# Fitting a nanobody to a patch of oil and charge

How does a binder cover exposed hydrophobic side chains without stranding the charges beside them? That is the problem posed by this largely helical site on a Hymenobacter protein containing a tetrapyrrole biosynthesis glutamyl-tRNA reductase dimerisation domain. All structures and binding outcomes here come from computation, and none is an experimental measurement.

Target: MLNPSKHPPELVSIRKQMHRLFREPHDVQLLLELRGEWQQQLETLQQQPLEPGVAQVVTKALERLRELAAFALPSRFSREDQRKLYFDRLTSAVEDF

Starting nanobody: EVQLVESGGGLVQPGGSLRLSCAASGRDLDFYREGWYRQAPGKGRELVAGIGAYSEITGYADSVKGRFTISRDNAKNTLYLQMNSLRPEDTAVYYCAFRVLILTGGGFYYQDYWGQGTLVTVSS

Numbering runs sequentially along each chain, rather than by an antibody scheme. The target's nonpolar M18, F22, L85 and F87 share the site with basic R15, R83 and K84 and acidic D88 and E95. The nanobody reaches it through its loops CDR1, CDR2 and CDR3. Each trial makes substitutions in the parent sequence, the best nanobody so far, and is compared with it.

## Trial 1: L103Y

Q: L103, in the binder's CDR3, rests against target F22 and R23. What does L103Y do?

A: The modelled interface deteriorates sharply, and no reliable pose emerges. The larger, stiffer ring may be hard to accommodate in this version of the loop.

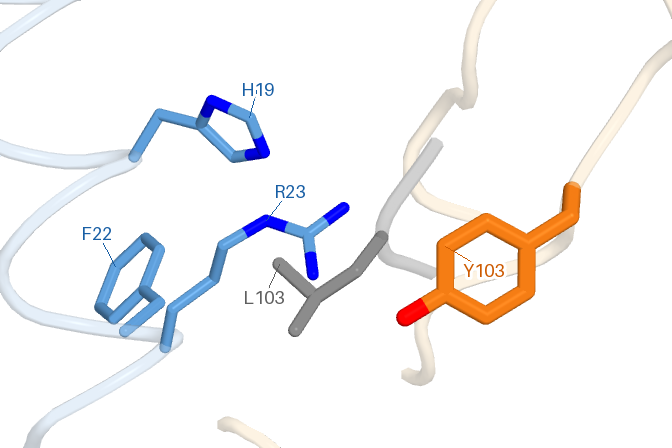
L103Y overlaid on the parent's pose near target H19, F22 and R23, with the old side chain gray, the new one orange and target residues blue. Only one of the repeated predictions is pictured each time, with dashes for its possible hydrogen bonds; the description keeps to bonds found in a majority of the models.

## Trial 2: A53P

Q: The backbone of A53, in the binder's CDR2, hydrogen-bonds to target D88. How does A53P fare?

A: It is a far poorer predicted binder, with no dependable placement. Proline lacks an amide hydrogen and restricts the backbone, either of which could upset this loop.

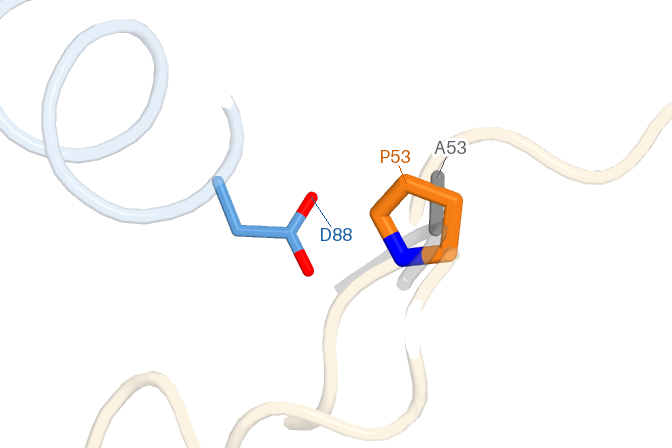
A53P overlaid on the parent's pose beside target D88.

## Trial 3: G52Y

Q: The binder's G52, also in CDR2, only grazes target D88. What comes of G52Y?

A: The variant is superior by the score and becomes the parent sequence. Y52 lies against target D88 and S92, probably filling space that glycine leaves empty.

Its neighbours adjust too. Binder Y32 gains a hydrogen bond to the target's S92 backbone, while binder Y54 reaches target P25 and hydrogen-bonds to R83. In exchange, binder R33 loses its links to target D88 and T91, and binder A53 its bond to D88.

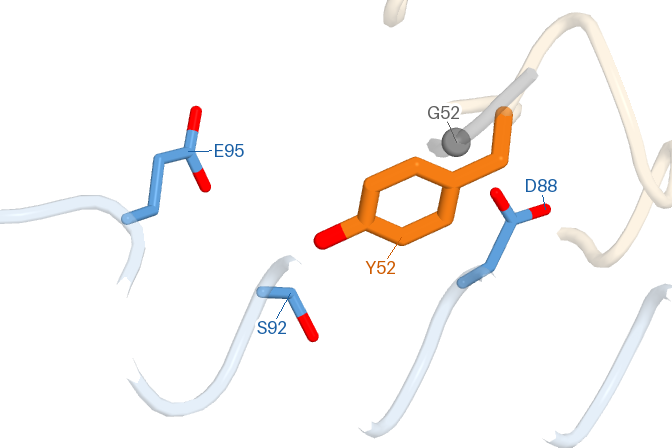
G52Y with target D88, S92 and E95.

## Trial 4: L101I

Q: Binder L101, in CDR3, leans on target F22. Does L101I make a difference?

A: The score is essentially level, so the parent sequence stays. Isoleucine also touches F22, suggesting that either aliphatic shape suits this ring.

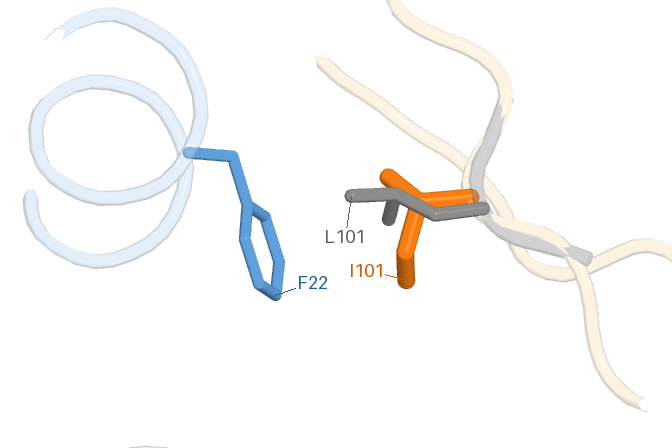
L101I beside target F22.

## Trial 5: Y52N+Y54F+F108V+Y110S

Q: Binder Y52 covers target D88 and S92, and Y54 contacts P25, R83, K84, F87 and D88. In CDR3, F108 spans target R15, M18, H19 and F22, and Y110 touches E95. What follows from Y52N+Y54F+F108V+Y110S?

A: The variant is greatly inferior by the score and has no trustworthy pose. Stripping away so much aromatic surface plausibly costs packing, though no single substitution can be blamed.

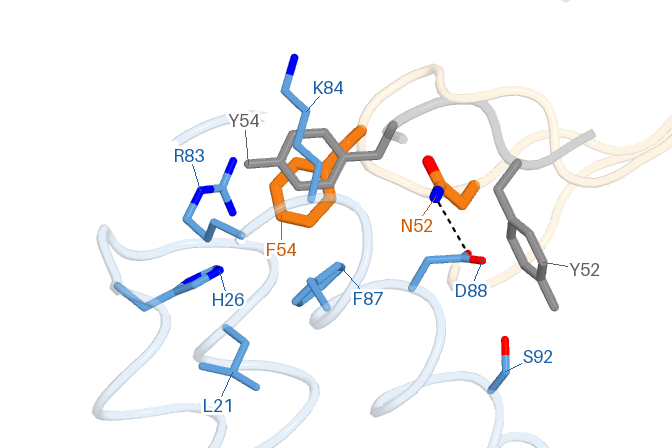
Y54F and Y52N amid target residues including R83, K84, F87, D88 and S92.

## Trial 6: R33H+Y52G+S55G+G106D

Q: The binder's R33, in CDR1, forms a salt bridge with target E95. Its Y52 covers D88 and S92, its S55 touches K84 and hydrogen-bonds to D88, and its G106 skims H19. How does R33H+Y52G+S55G+G106D compare?

A: Predicted binding is much poorer, and the placement is uncertain. The set removes a dependable positive charge, a ring and a serine hydroxyl near the target's acids, so several causes are possible.

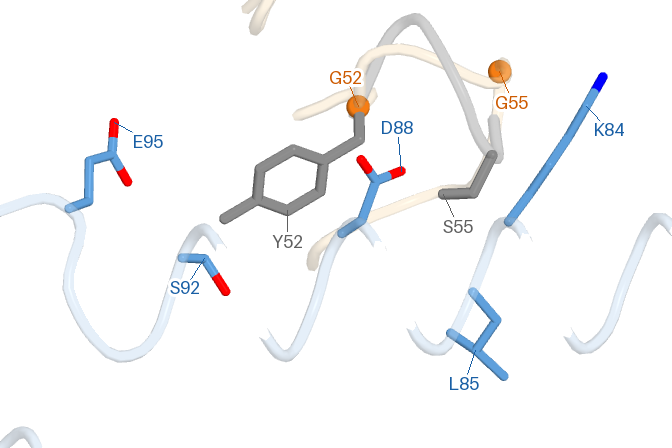
S55G and Y52G overlaid on the parent's pose near target K84, L85, D88, S92 and E95.

## Trial 7: Y54V

Q: Binder Y54 sits against target P25, K84, F87 and D88 and hydrogen-bonds to R83. What happens with Y54V?

A: The modelled interface deteriorates severely, leaving no credible pose. Valine is probably too short to span these residues, and its side chain cannot hydrogen-bond.

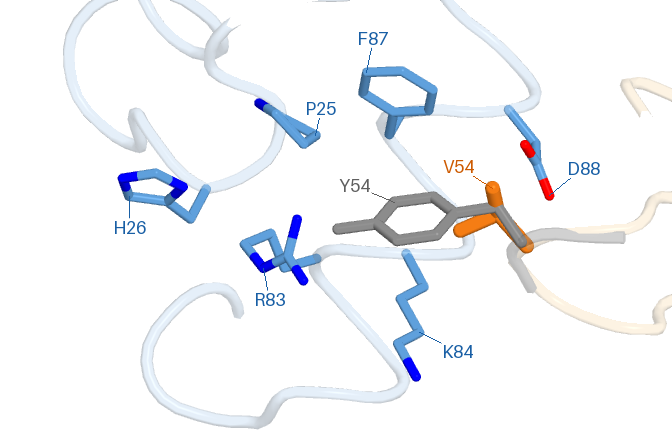
Y54V with target P25, H26, R83, K84, F87 and D88.

## Trial 8: I57Y

Q: I57, in the binder's CDR2, touches target L85. What is the effect of I57Y?

A: This is a better predicted binder, and it takes over as the parent sequence. Y57 still meets L85, binder S55 now touches it too, and binder Y52 gains a hydrogen bond to target S92. The broad ring may cover the leucine more fully and help seat the loop.

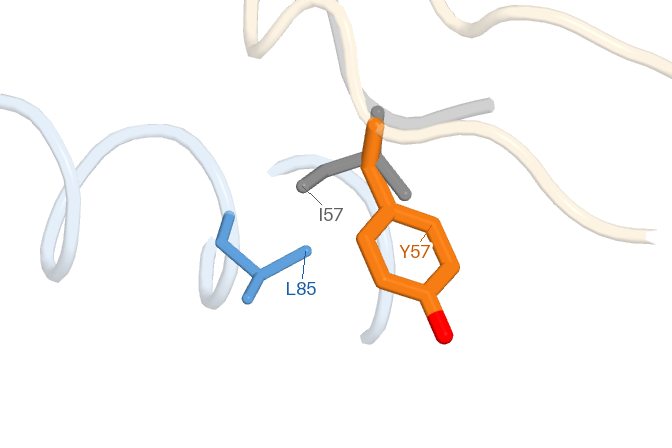
I57Y beside target L85.

## Trial 9: S55I+R99K+L101N+Y110L

Q: Binder S55 touches target K84 and L85 and hydrogen-bonds to D88. In CDR3, R99 and Y110 engage target E95, the arginine through a salt bridge, and L101 meets F22. Where does S55I+R99K+L101N+Y110L land?

A: It is far inferior by the score, without a convincing pose. A greasy group beside D88 and a polar one beside F22 both look mismatched, but the effects cannot be separated.

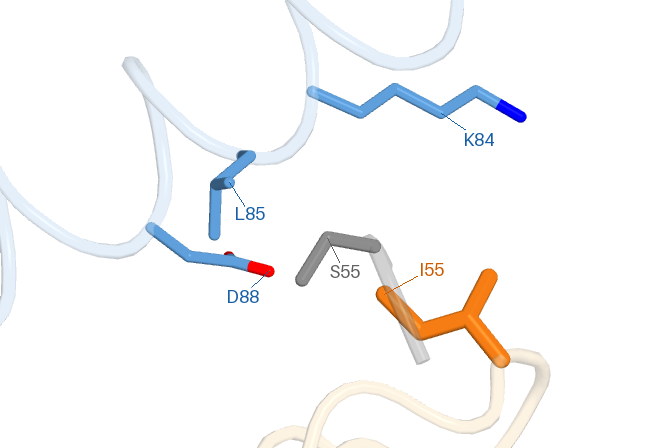
S55I overlaid on the parent's pose near target K84, L85 and D88.

## Trial 10: Y32R+S55D+Y57G+L101P

Q: Y32, in the binder's CDR1, contacts target F22, T91 and E95, with hydrogen bonds to T91 and the S92 backbone. Binder S55 bonds to target D88, Y57 covers L85, and L101 meets F22. What does Y32R+S55D+Y57G+L101P bring?

A: The modelled interface deteriorates badly and cannot be placed with confidence. Lost rings, an acid facing D88 and a proline in CDR3 could each contribute.

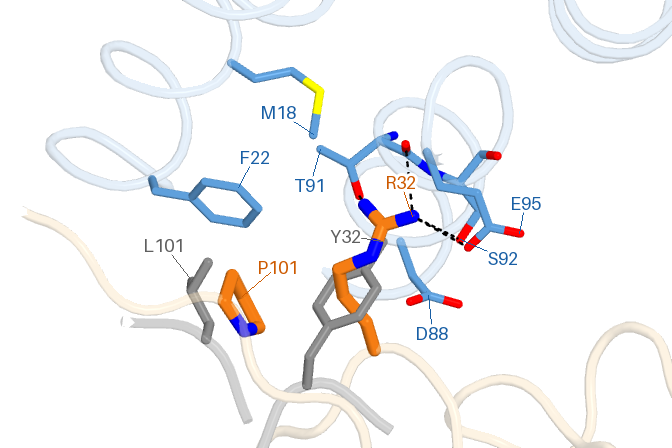
Y32R and L101P among target M18, F22, D88, T91, S92 and E95.

## Trial 11: L101I+L103Y+G105L+Y110W

Q: In the binder's CDR3, L101 and L103 lie on target F22, G105 brushes H19 and R23, and Y110 touches E95. How does L101I+L103Y+G105L+Y110W perform?

A: The modelled interface improves, and all four substitutions enter the parent sequence. I101 stays on target F22, Y103 covers H19 and F22, and W110 reaches F22 and E95 while hydrogen-bonding to the E95 backbone. L105 makes no lasting contact. Binder Y54 loses its packing on target D88, and binder T104 its backbone bond to H19.

A fuller enclosure of F22 may explain the gain, but no substitution can take the credit alone. L103Y by itself does much worse in an earlier parent, so its effect apparently depends on the surrounding sequence.

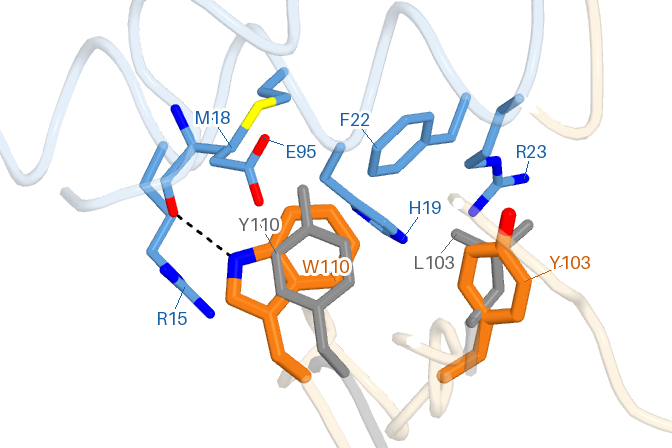
Y110W and L103Y with target R15, M18, H19, F22, R23 and E95.

## Trial 12: F108V

Q: Binder F108 lies across target R15, M18, H19 and F22, and its backbone hydrogen-bonds to R15. What does F108V change?

A: The result is a poorer predicted binder. Valine retains contact with M18, H19 and F22 and adds a bond between its backbone and that of R15. However, packing on R15 disappears, as does the bond from binder G107 to target H19. The smaller side chain seems to underfill this surface.

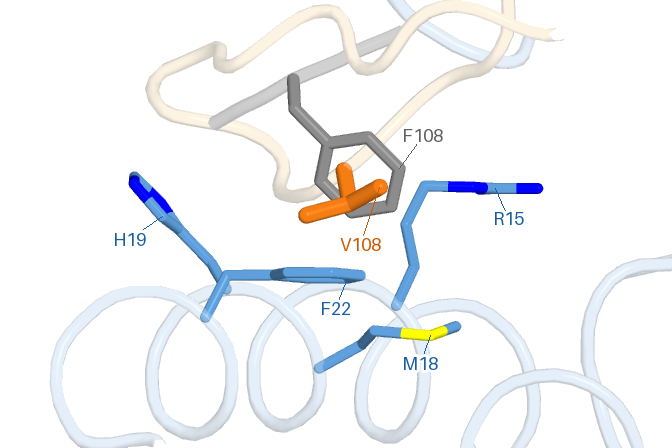
F108V with target R15, M18, H19 and F22.

## Trial 13: Y54F

Q: Binder Y54 now rests on target P25, K84 and F87 and still hydrogen-bonds to R83. How does Y54F turn out?

A: It is inferior by the score. Phenylalanine preserves the packing but loses the R83 bond, which suggests that the hydroxyl itself contributes. The drop is milder than with valine earlier, consistent with the ring mattering too.

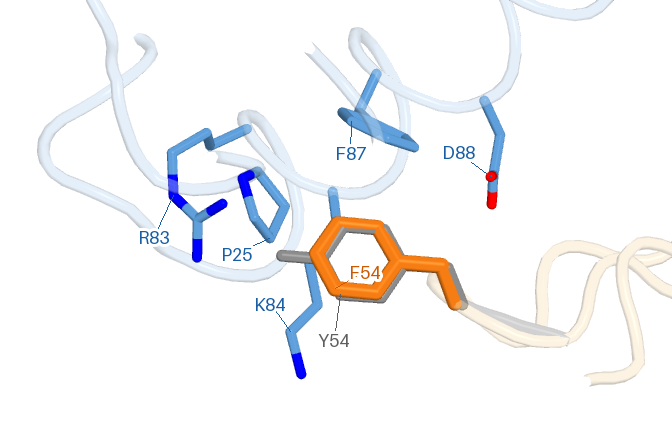
Y54F with target P25, R83, K84, F87 and D88.

## Trial 14: R99D

Q: Binder R99 makes a salt bridge with target E95. What is the outcome of R99D?

A: The modelled interface deteriorates steeply, and no pose is reliable. Aspartate would put a negative charge near E95, likely turning attraction into repulsion.

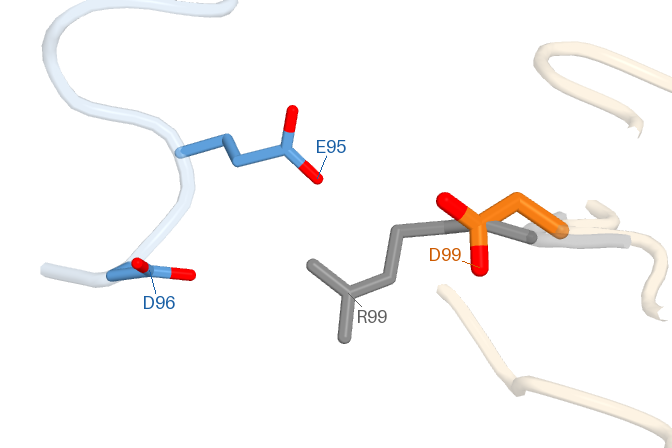
R99D overlaid on the parent's pose near target E95 and D96.

## Trial 15: G106H

Q: G106, in the binder's CDR3, makes only glancing contact with target H19. What does G106H do?

A: Predicted binding is about the same, and glycine stays. Histidine hardly touches H19 either, although binder R99 gains packing on target E95. The new side chain probably faces mostly solvent.

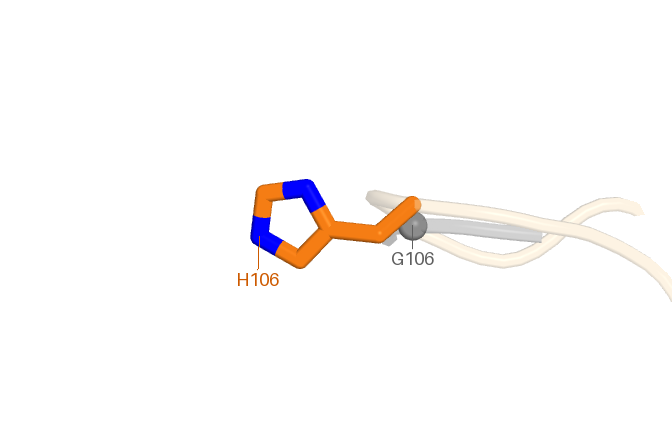
G106H, with no target residue near enough to be drawn.

## Trial 16: F108K

Q: Binder F108 covers target R15, M18, H19 and F22. How does F108K fare?

A: Lysine makes a much poorer predicted binder, with no settled pose. It brings a positive charge toward R15 and a largely nonpolar surface, which may be why it costs more than the uncharged valine.

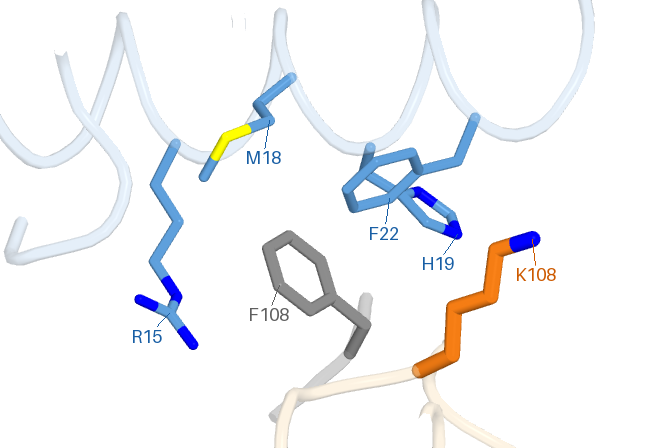
F108K overlaid on the parent's pose near target R15, M18, H19 and F22.

## Trial 17: Y54G

Q: Binder Y54 contacts target P25, K84 and F87, with its hydroxyl bonded to R83. What results from Y54G?

A: The variant is far inferior by the score, and its placement is unreliable. Like valine, glycine offers neither ring nor hydroxyl, and the loss of both is the likely cause.

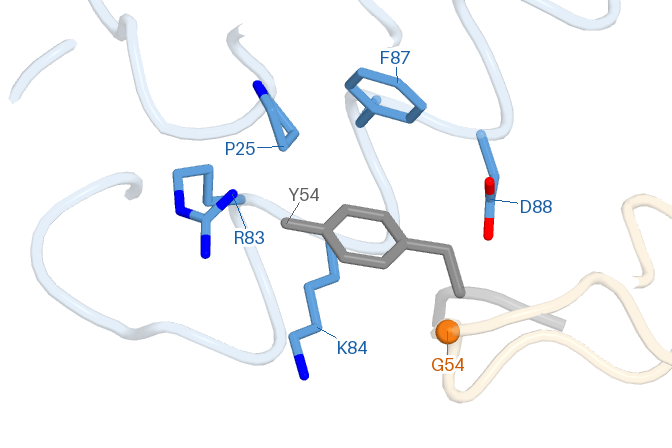
Y54G overlaid on the parent's pose near target P25, R83, K84, F87 and D88.

## The resulting design

The best design comes from trial 11 and carries G52Y+I57Y+L101I+L103Y+G105L+Y110W. It is a far better predicted binder than the starting nanobody, though confidence in its modelled interface is only moderate.

Final nanobody: EVQLVESGGGLVQPGGSLRLSCAASGRDLDFYREGWYRQAPGKGRELVAGIYAYSEYTGYADSVKGRFTISRDNAKNTLYLQMNSLRPEDTAVYYCAFRVIIYTLGGFYWQDYWGQGTLVTVSS

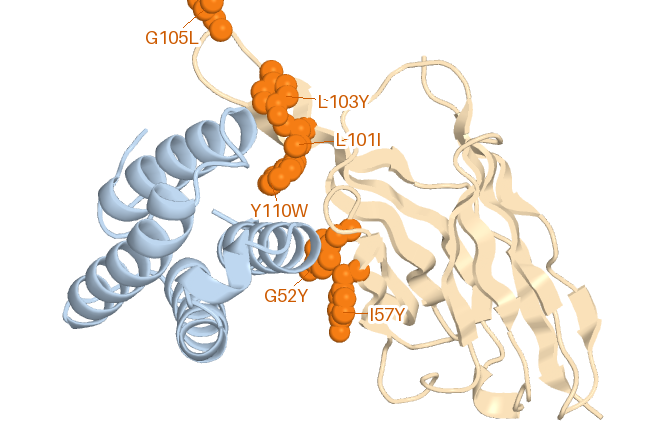
The final complex, with the target pale blue, the binder pale orange and side chains that differ from the start as orange spheres.

## What this target wants from a binder

The predictions favor broad aromatic coverage with well-placed polar groups. Binder position 54 does best as tyrosine, with its ring on target P25, K84 and F87 and its hydroxyl at R83. Position 108 does best as phenylalanine, spanning target R15, M18, H19 and F22. Tyrosines at 52 and 57 are favored over target D88, S92 and L85.

In the model, target F22 is surrounded by binder Y32, I101, Y103, F108 and W110. Leucine also serves at 101, and the case for Y103 and W110 rests on a combined trial. The target's acids have polar partners: binder S55 for D88, and R33 and R99 for E95, though of these only R99 is tested alone.

The predictions argue against shrinking binder residues 54 or 108, or placing lysine at 108, aspartate at 99 or proline at 53. Tyrosine at 103 is favored only in the company of the other substitutions in the final design.